# Edits to a nanobody designed against a bacterial pyridoxamine 5'-phosphate oxidase N-terminal domain-containing protein

Target sequence: MSDTQRDAFLDEVRVAVLVIERADKGPLCAPVWYRYADGAFQISMENDSAKAVLLRRAGRASLCVQDESIPYRYVTAEGPIEVEVIGGEVRHELVREMASRYLGDELGRQYADGYPPELEGGALVTLRPRRWRTEMY

Starting nanobody (VHH), numbered sequentially: QVQLVESGGGLVQAGDSLRLSCAASGRTSSIILMGWFRQAPGKERERVASIVVRNGNTDYADSVKGRFTISRDNAKRTLYLQMNTLKPEDTAVYYCAALAEYVNMYWGQGTQVTVSS

Structure prediction before any mutation:
Amino acid sequence: MSDTQRDAFLDEVRVAVLVIERADKGPLCAPVWYRYADGAFQISMENDSAKAVLLRRAGRASLCVQDESIPYRYVTAEGPIEVEVIGGEVRHELVREMASRYLGDELGRQYADGYPPELEGGALVTLRPRRWRTEMY
Amino acid sequence: QVQLVESGGGLVQAGDSLRLSCAASGRTSSIILMGWFRQAPGKERERVASIVVRNGNTDYADSVKGRFTISRDNAKRTLYLQMNTLKPEDTAVYYCAALAEYVNMYWGQGTQVTVSS
């Protein structure tokens, strides 16, 4: 893919697989919602989650986004990770935007009500790709 | 990680009431939203009602407002759908659903509701 084709692919609504190294086991693989903007992946999670703990420890991750329809396509990215604790209002707005994108407006609004602005404990994960791999089959 | 089992479906007459139950087991503490969906033959699955676990807020499809009531028993980890004033167009397979953090959506196997005239 060209850089433009890659960015257009990532801008479509797709579930990513986040891959996080572990010291004593094979890597953790977790499906995640993401936002791709300004050359970075942004992922919301609980600050005390296993994913957040492992990401802080590793300081890096890989991510795969694929299209399972013919012709098959995928994008992988790997690079440094930052985990930022975010306030409840910031987390609520991020979840509302992401849930509307992935679930549609109606279900997304209801999902976001499960993360009200007064609820703390959110983290924003930013992956800045240092390496890309893109393929079309 | 979450199992959902529906019960309470059956054959009823138009105007009757029916109560559906959904027992949740497994890692239920991660559930954010629960709901009932239905699918009639040849149609897409549609949302009937939903409830936010943390605060109990409910929402309903327009076609069932005032007739159906969603509720949840936290202690029993059971979701209910009280269906009153049933109509033939309510005939469908009813599915319990739970949405956990982000991508984790779980479905039951469904229970048939048939409403005869």

All structures and effects reported here are computed predictions, not measurements.

## Design 1: E101L

Relative to the starting design, which is the initial baseline, E101L makes the nanobody a far poorer predicted binder. In CDR3, E101 lies near the like charge of target E46. Leucine removes that pairing, yet no reliable pose emerges, suggesting that the position needs a polar side chain. The edit is dropped.

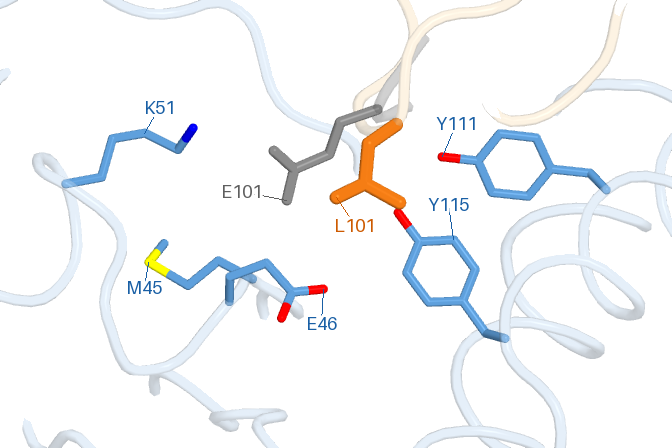
E101L overlaid on the baseline pose near target E46, Y111 and Y115, with the old side chain gray, the new one orange and target residues blue. The close-ups each come from a single predicted structure, whose polar contacts are dashed; only those that persist from model to model count as bonds in the text.

## Design 2: Y102S

The predicted outcome of Y102S for target engagement is an improvement. The CDR3 tyrosine packs against target W33, S44 and Y111 and hydrogen-bonds to S44. Serine keeps only the W33 contact and a backbone hydrogen bond to Y111. Elsewhere, binder L33 gains target L107, while binder R47 stops packing against target E106. The smaller residue may let the loop settle more easily. Y102S enters the baseline.

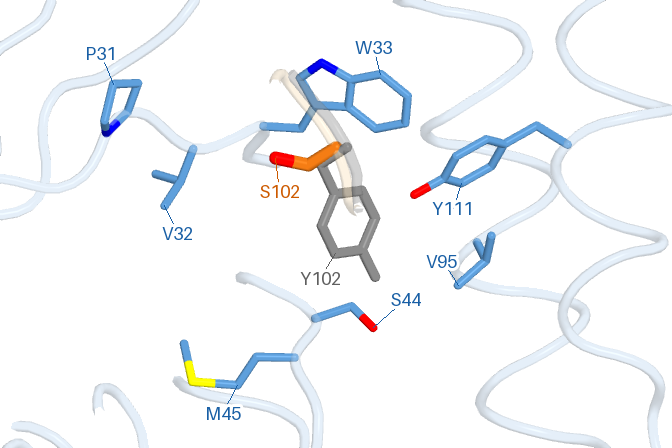
Y102S with target W33, S44 and Y111.

## Design 3: S102Y/V103I/M105L

The S102Y/V103I/M105L mutant looks like a step backward in predicted binding. The restored tyrosine contacts target S44 instead of W33, and isoleucine at binder 103 keeps target V15, P31 and W33 but loses V32. Binder 105 has no persistent contact either way. Added bulk in CDR3 may be responsible, though no single edit can be blamed. None is kept.

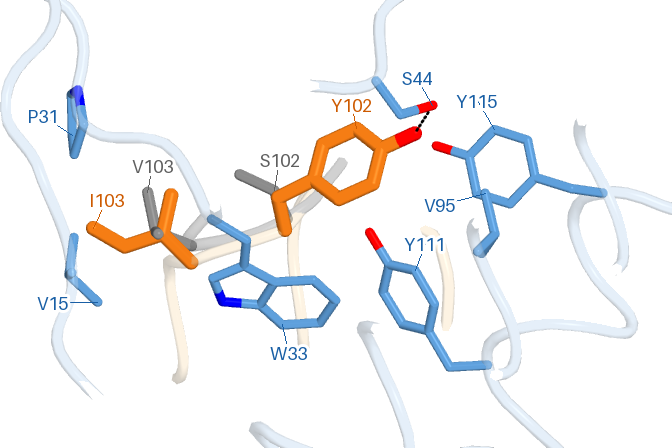
S102Y and V103I with target V15, P31, W33 and S44.

## Design 4: V52R

Compared with the baseline, V52R makes the nanobody a much weaker predicted binder. In CDR2, V52 rests against target Q110 and D113. Arginine could in principle pair with the aspartate, but the model finds no dependable pose, perhaps because the long side chain lacks room against this helix. Valine stays.

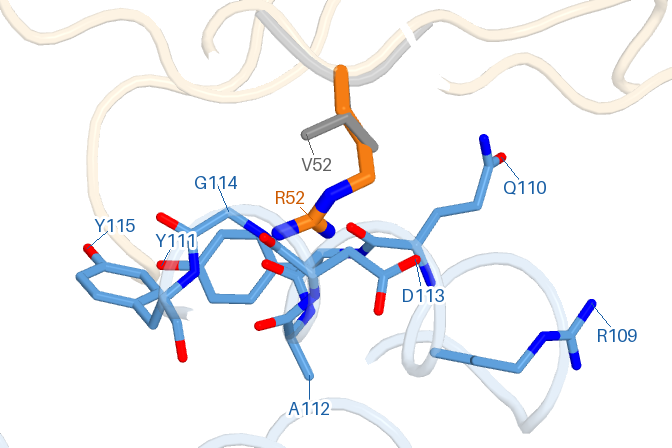
V52R overlaid on the baseline pose near target Q110 and D113.

## Design 5: I32Y

For I32Y, the computed outcome is a large loss of engagement. In CDR1, I32 fits against target Y111, G114 and Y115, a surface suited to a compact hydrophobic group. With tyrosine, the complex cannot be placed with confidence, plausibly because the ring is too large. The edit is discarded.

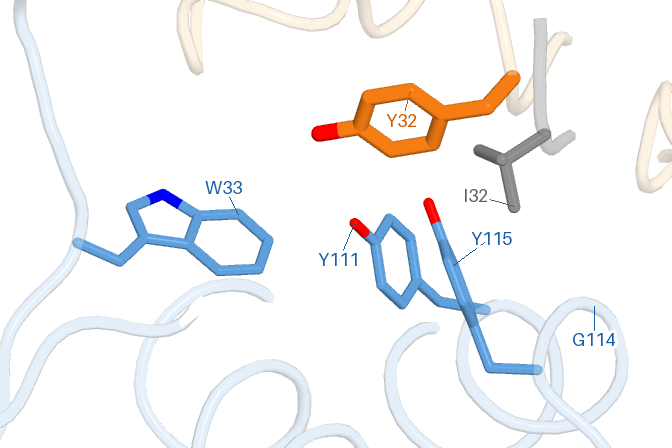
I32Y with target Y111, G114 and Y115.

## Design 6: N55R

In the model, the N55R mutant looks like a setback. The CDR2 asparagine only grazes target D113. Arginine packs against target P116, and binder N57 gains a hydrogen bond to D113, but binder R54 loses its own P116 contact. The new arginine may simply displace a better-placed neighbour. The baseline is unchanged.

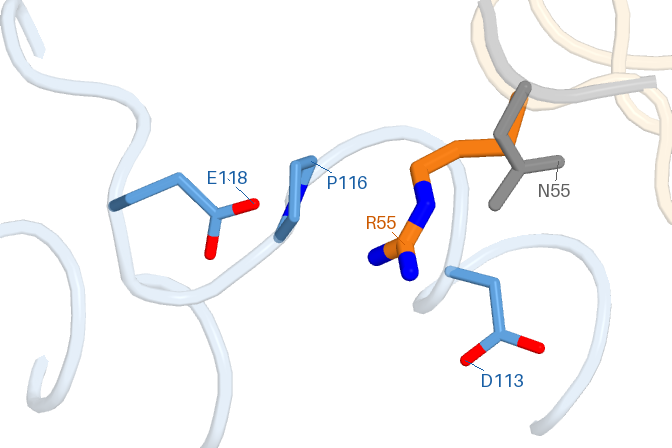
N55R with target D113, P116 and E118.

## Design 7: L33Y

Against the baseline, L33Y makes the nanobody a far worse predicted binder. The CDR1 leucine lies on target L107 and Q110, along one face of a helix. Tyrosine yields no reliable pose, suggesting that this space cannot take a rigid aromatic ring. Leucine is retained.

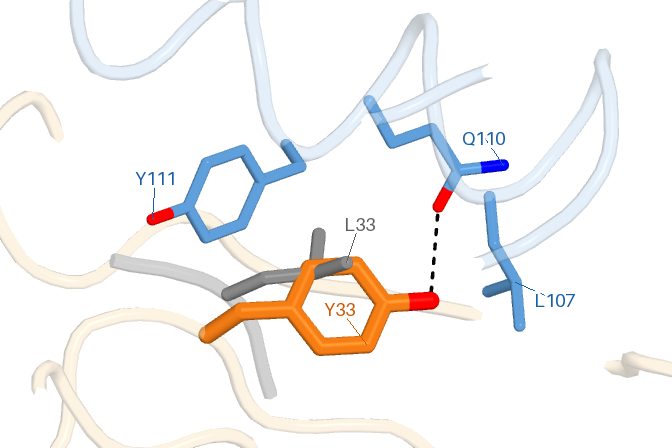
L33Y with target L107, Q110 and Y111.

## Design 8: N55T/N57A/L99P

The modelled outcome of N55T/N57A/L99P is a loss. The two CDR2 positions have only marginal contacts, and proline in CDR3 keeps the leucine's packing on target L103 and Y111. Elsewhere, binder S102 shifts from target W33 to P31 and loses its backbone hydrogen bond to Y111. Binder R54 loses target P116, while binder D59 gains a hydrogen bond to target Q110. Proline may distort CDR3, but its effect is not isolated. All three edits are dropped.

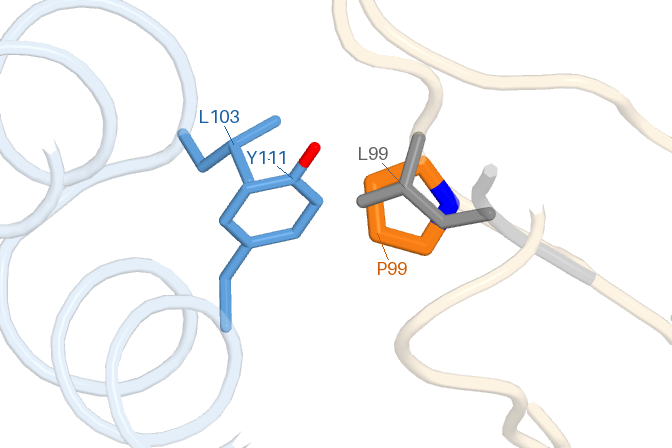
L99P with target L103 and Y111.

## Design 9: V103P

The V103P mutant looks like a step forward in predicted binding. Proline covers the same hydrophobic patch as valine, formed by target V15, P31, V32 and W33, and binder L99 additionally reaches target L107. Because the local contacts are unchanged, the benefit may come from proline holding CDR3 in a suitable shape. V103P joins Y102S in the baseline.

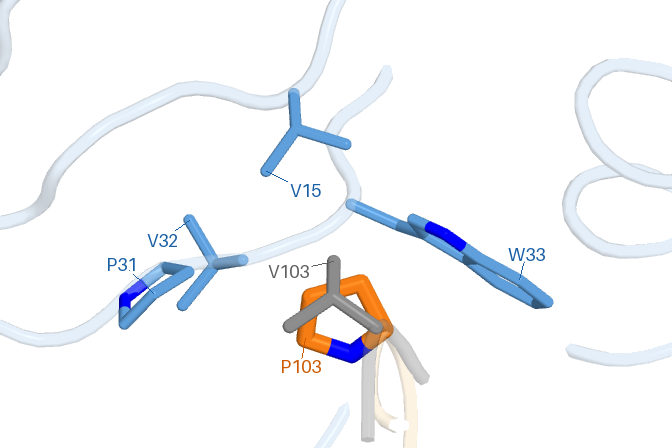
V103P with target V15, P31, V32 and W33.

## Design 10: I32V/I51L/V52T

Relative to the baseline, I32V/I51L/V52T makes the nanobody a poorer predicted binder. The shorter V32 keeps target Y111 and Y115 but loses G114, and binder L51 only brushes target Q110. Binder T52 trades packing on target D113 for a hydrogen bond to Q110, which also gains a backbone hydrogen bond with binder S50 and loses packing with binder D59. The polar gains may not repay the lost packing. The set is not kept.

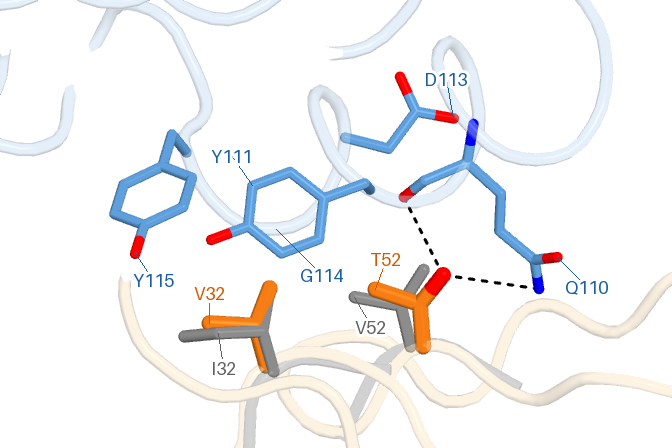
I32V and V52T with target Q110, Y111, D113, G114 and Y115.

## Design 11: L99Y/E101R/M105E

The predicted outcome of L99Y/E101R/M105E is better engagement. Binder Y99 keeps target L103 and Y111 but gives up L107, which framework R47 now contacts. Binder positions 101 and 105 remain peripheral, and packing is lost between binder I32 and target G114 and between binder D59 and target Q110. Removing a negative charge near target E46 may help, as may an aromatic ring beside target Y111, but the contributions cannot be separated. All three edits enter the baseline.

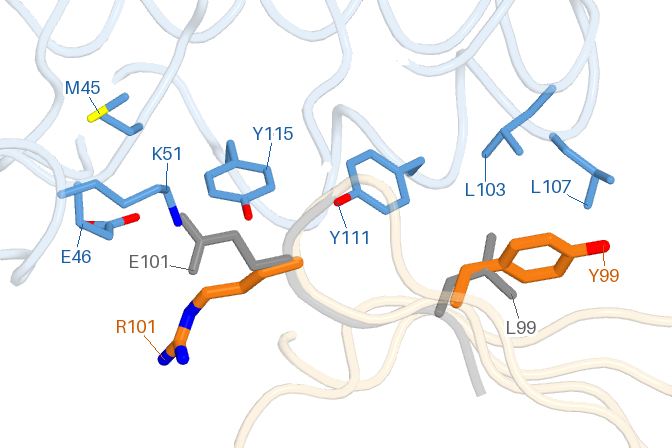
L99Y and E101R with target E46, L103, L107, Y111 and Y115.

## Design 12: N57S

By prediction, the N57S mutant looks about even with the baseline. Asparagine and serine both make only glancing contact with target Q110, so this CDR2 position probably contributes little. N57 stays.

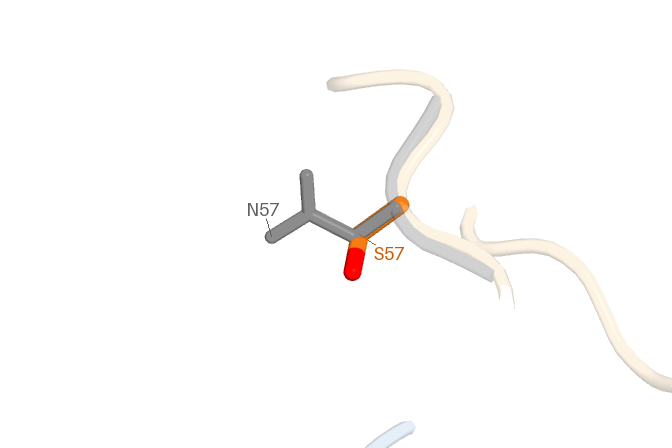
N57S, with no target residue close enough to be drawn.

## Design 13: R101K

Compared with the baseline, R101K gives a roughly equivalent predicted binder. Both side chains skim target Y111 and Y115, and lysine also approaches target E46. Either long, positively charged residue appears acceptable at this edge of the interface. Arginine is retained.

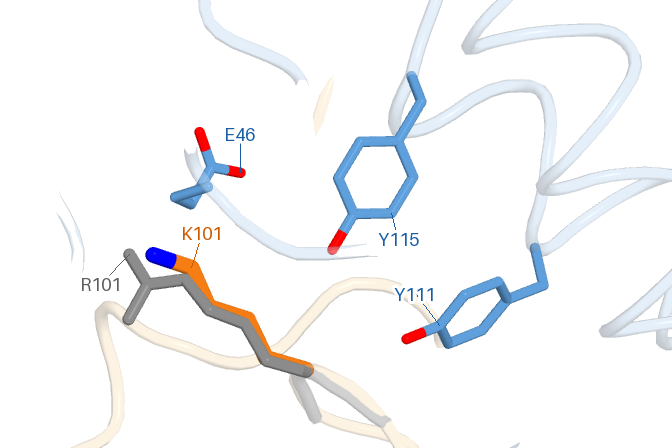
R101K with target E46, Y111 and Y115.

## Design 14: P103I

The computed outcome of P103I is a large loss. Isoleucine still covers target V15, P31, V32 and W33, but other contacts change. Binder S102 loses target W33, and binder R54 loses target L119 and its hydrogen bond to the target G114 backbone, although binder R101 gains target Y115. This suggests that proline helps position the wider interface, and it stays.

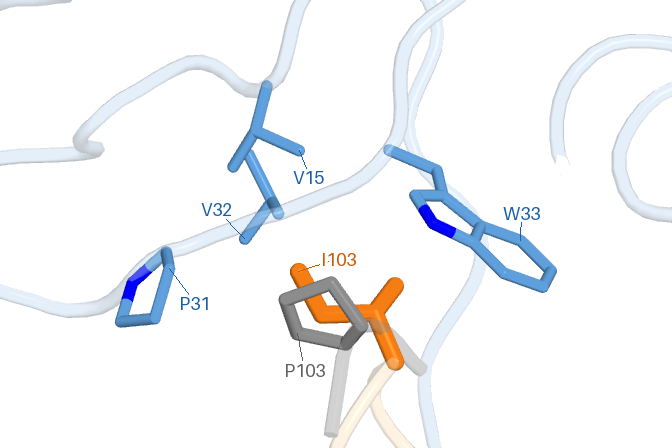
P103I with target V15, P31, V32 and W33.

## Design 15: T58S

The T58S mutant looks essentially neutral for predicted binding. Either CDR2 residue sits at the margin of target Q110, so the methyl group seems dispensable. A new backbone hydrogen bond between binder S50 and Q110 brings no evident benefit. The edit is not adopted.

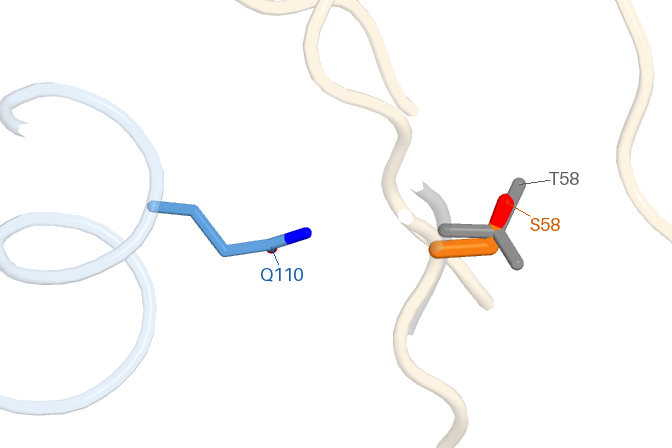
T58S with target Q110.

## Design 16: P103V

Relative to the baseline, P103V makes the nanobody a much poorer predicted binder. Valine keeps target P31, V32 and W33 but loses V15. Binder S102 again loses target W33, while binder R101 gains target E46. Valine and isoleucine both fall short, pointing to proline's backbone constraint rather than hydrophobicity alone. Proline is retained.

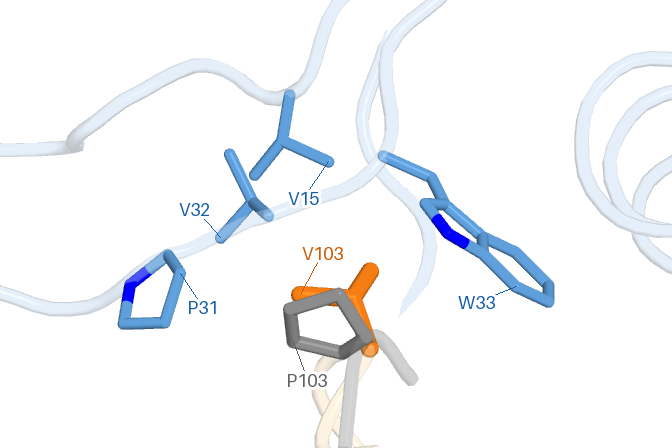
P103V with target V15, P31, V32 and W33.

## Design 17: L33W

The modelled outcome of L33W is a steep loss. In this baseline, the leucine packs against target Q110 and Y111. Tryptophan, like tyrosine, leaves no credible pose, strengthening the inference that aromatic rings do not fit here. The edit is dropped.

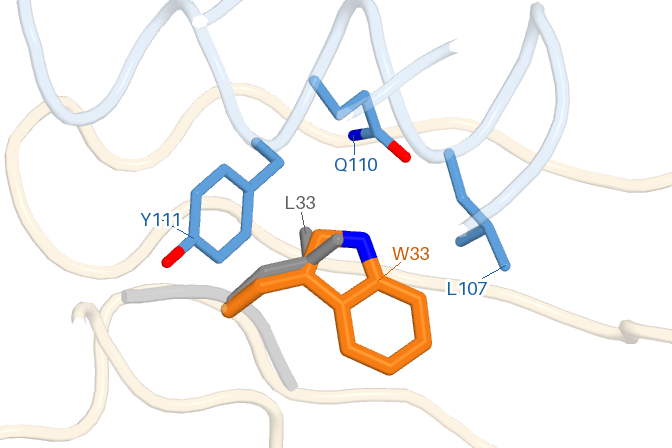
L33W overlaid on the baseline pose near target L107, Q110 and Y111.

## Design 18: Y99L/S102Y/P103V

The Y99L/S102Y/P103V mutant looks like a large step backward in predicted binding. These reversions preserve packing at binder 99 and 103, but Y102 only grazes target M45 and E46, giving up target W33 and the backbone hydrogen bond to Y111. New backbone hydrogen bonds linking binder S50 and N57 to target Q110 do not compensate. P103V alone causes a large predicted loss, so this result says little about the other two edits. None is kept.

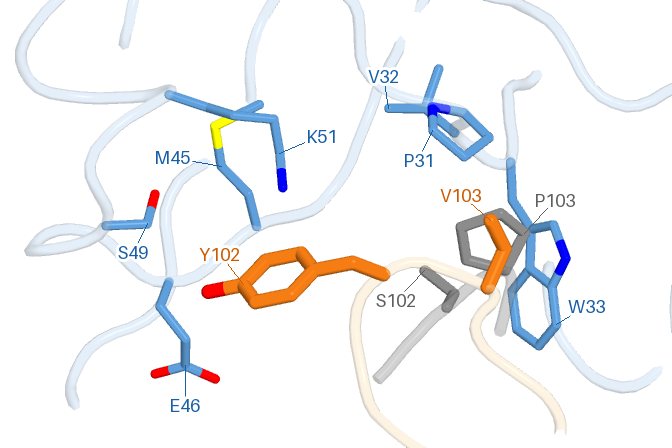
S102Y and P103V with target P31, V32, W33, M45 and E46.

## Final design and target preferences

The best design is design 11, which carries L99Y/E101R/Y102S/V103P/M105E. It has a confidently modelled interface and is predicted to bind far better than the starting nanobody.

Final sequence: QVQLVESGGGLVQAGDSLRLSCAASGRTSSIILMGWFRQAPGKERERVASIVVRNGNTDYADSVKGRFTISRDNAKRTLYLQMNTLKPEDTAVYYCAAYARSPNEYWGQGTQVTVSS

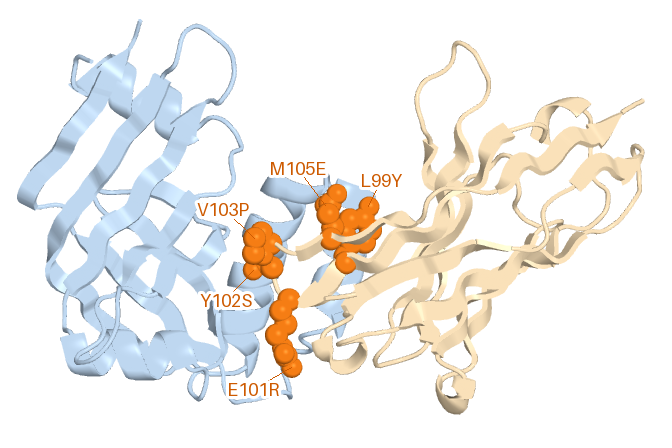
The final complex, with the target pale blue, the binder pale orange and side chains that differ from the start as orange spheres.

The predictions favor a binder that covers both the target's helical surface from L103 to G114 and its hydrophobic patch of V15, P31, V32 and W33. On that patch, they favor proline at binder 103, beside a small serine at 102. Target Y111 is central: binder I32, L33 and Y99 pack against it, and the backbones of binder A100 and S102 hydrogen-bond to it. Framework F37 and R47 cover target L107. In CDR2, S50 hydrogen-bonds to target Q110, V52 packs against Q110 and D113, and R54 engages the G114 backbone, P116 and L119.

Compact aliphatic side chains are favored at binder 32, 33 and 52, and a charged one at 101, where arginine and lysine perform alike. Serine is tolerated at binder 57 or 58. The predictions argue against aromatic rings at binder 32 or 33, arginine at 52 or 55, leucine at 101, and valine or isoleucine in place of P103.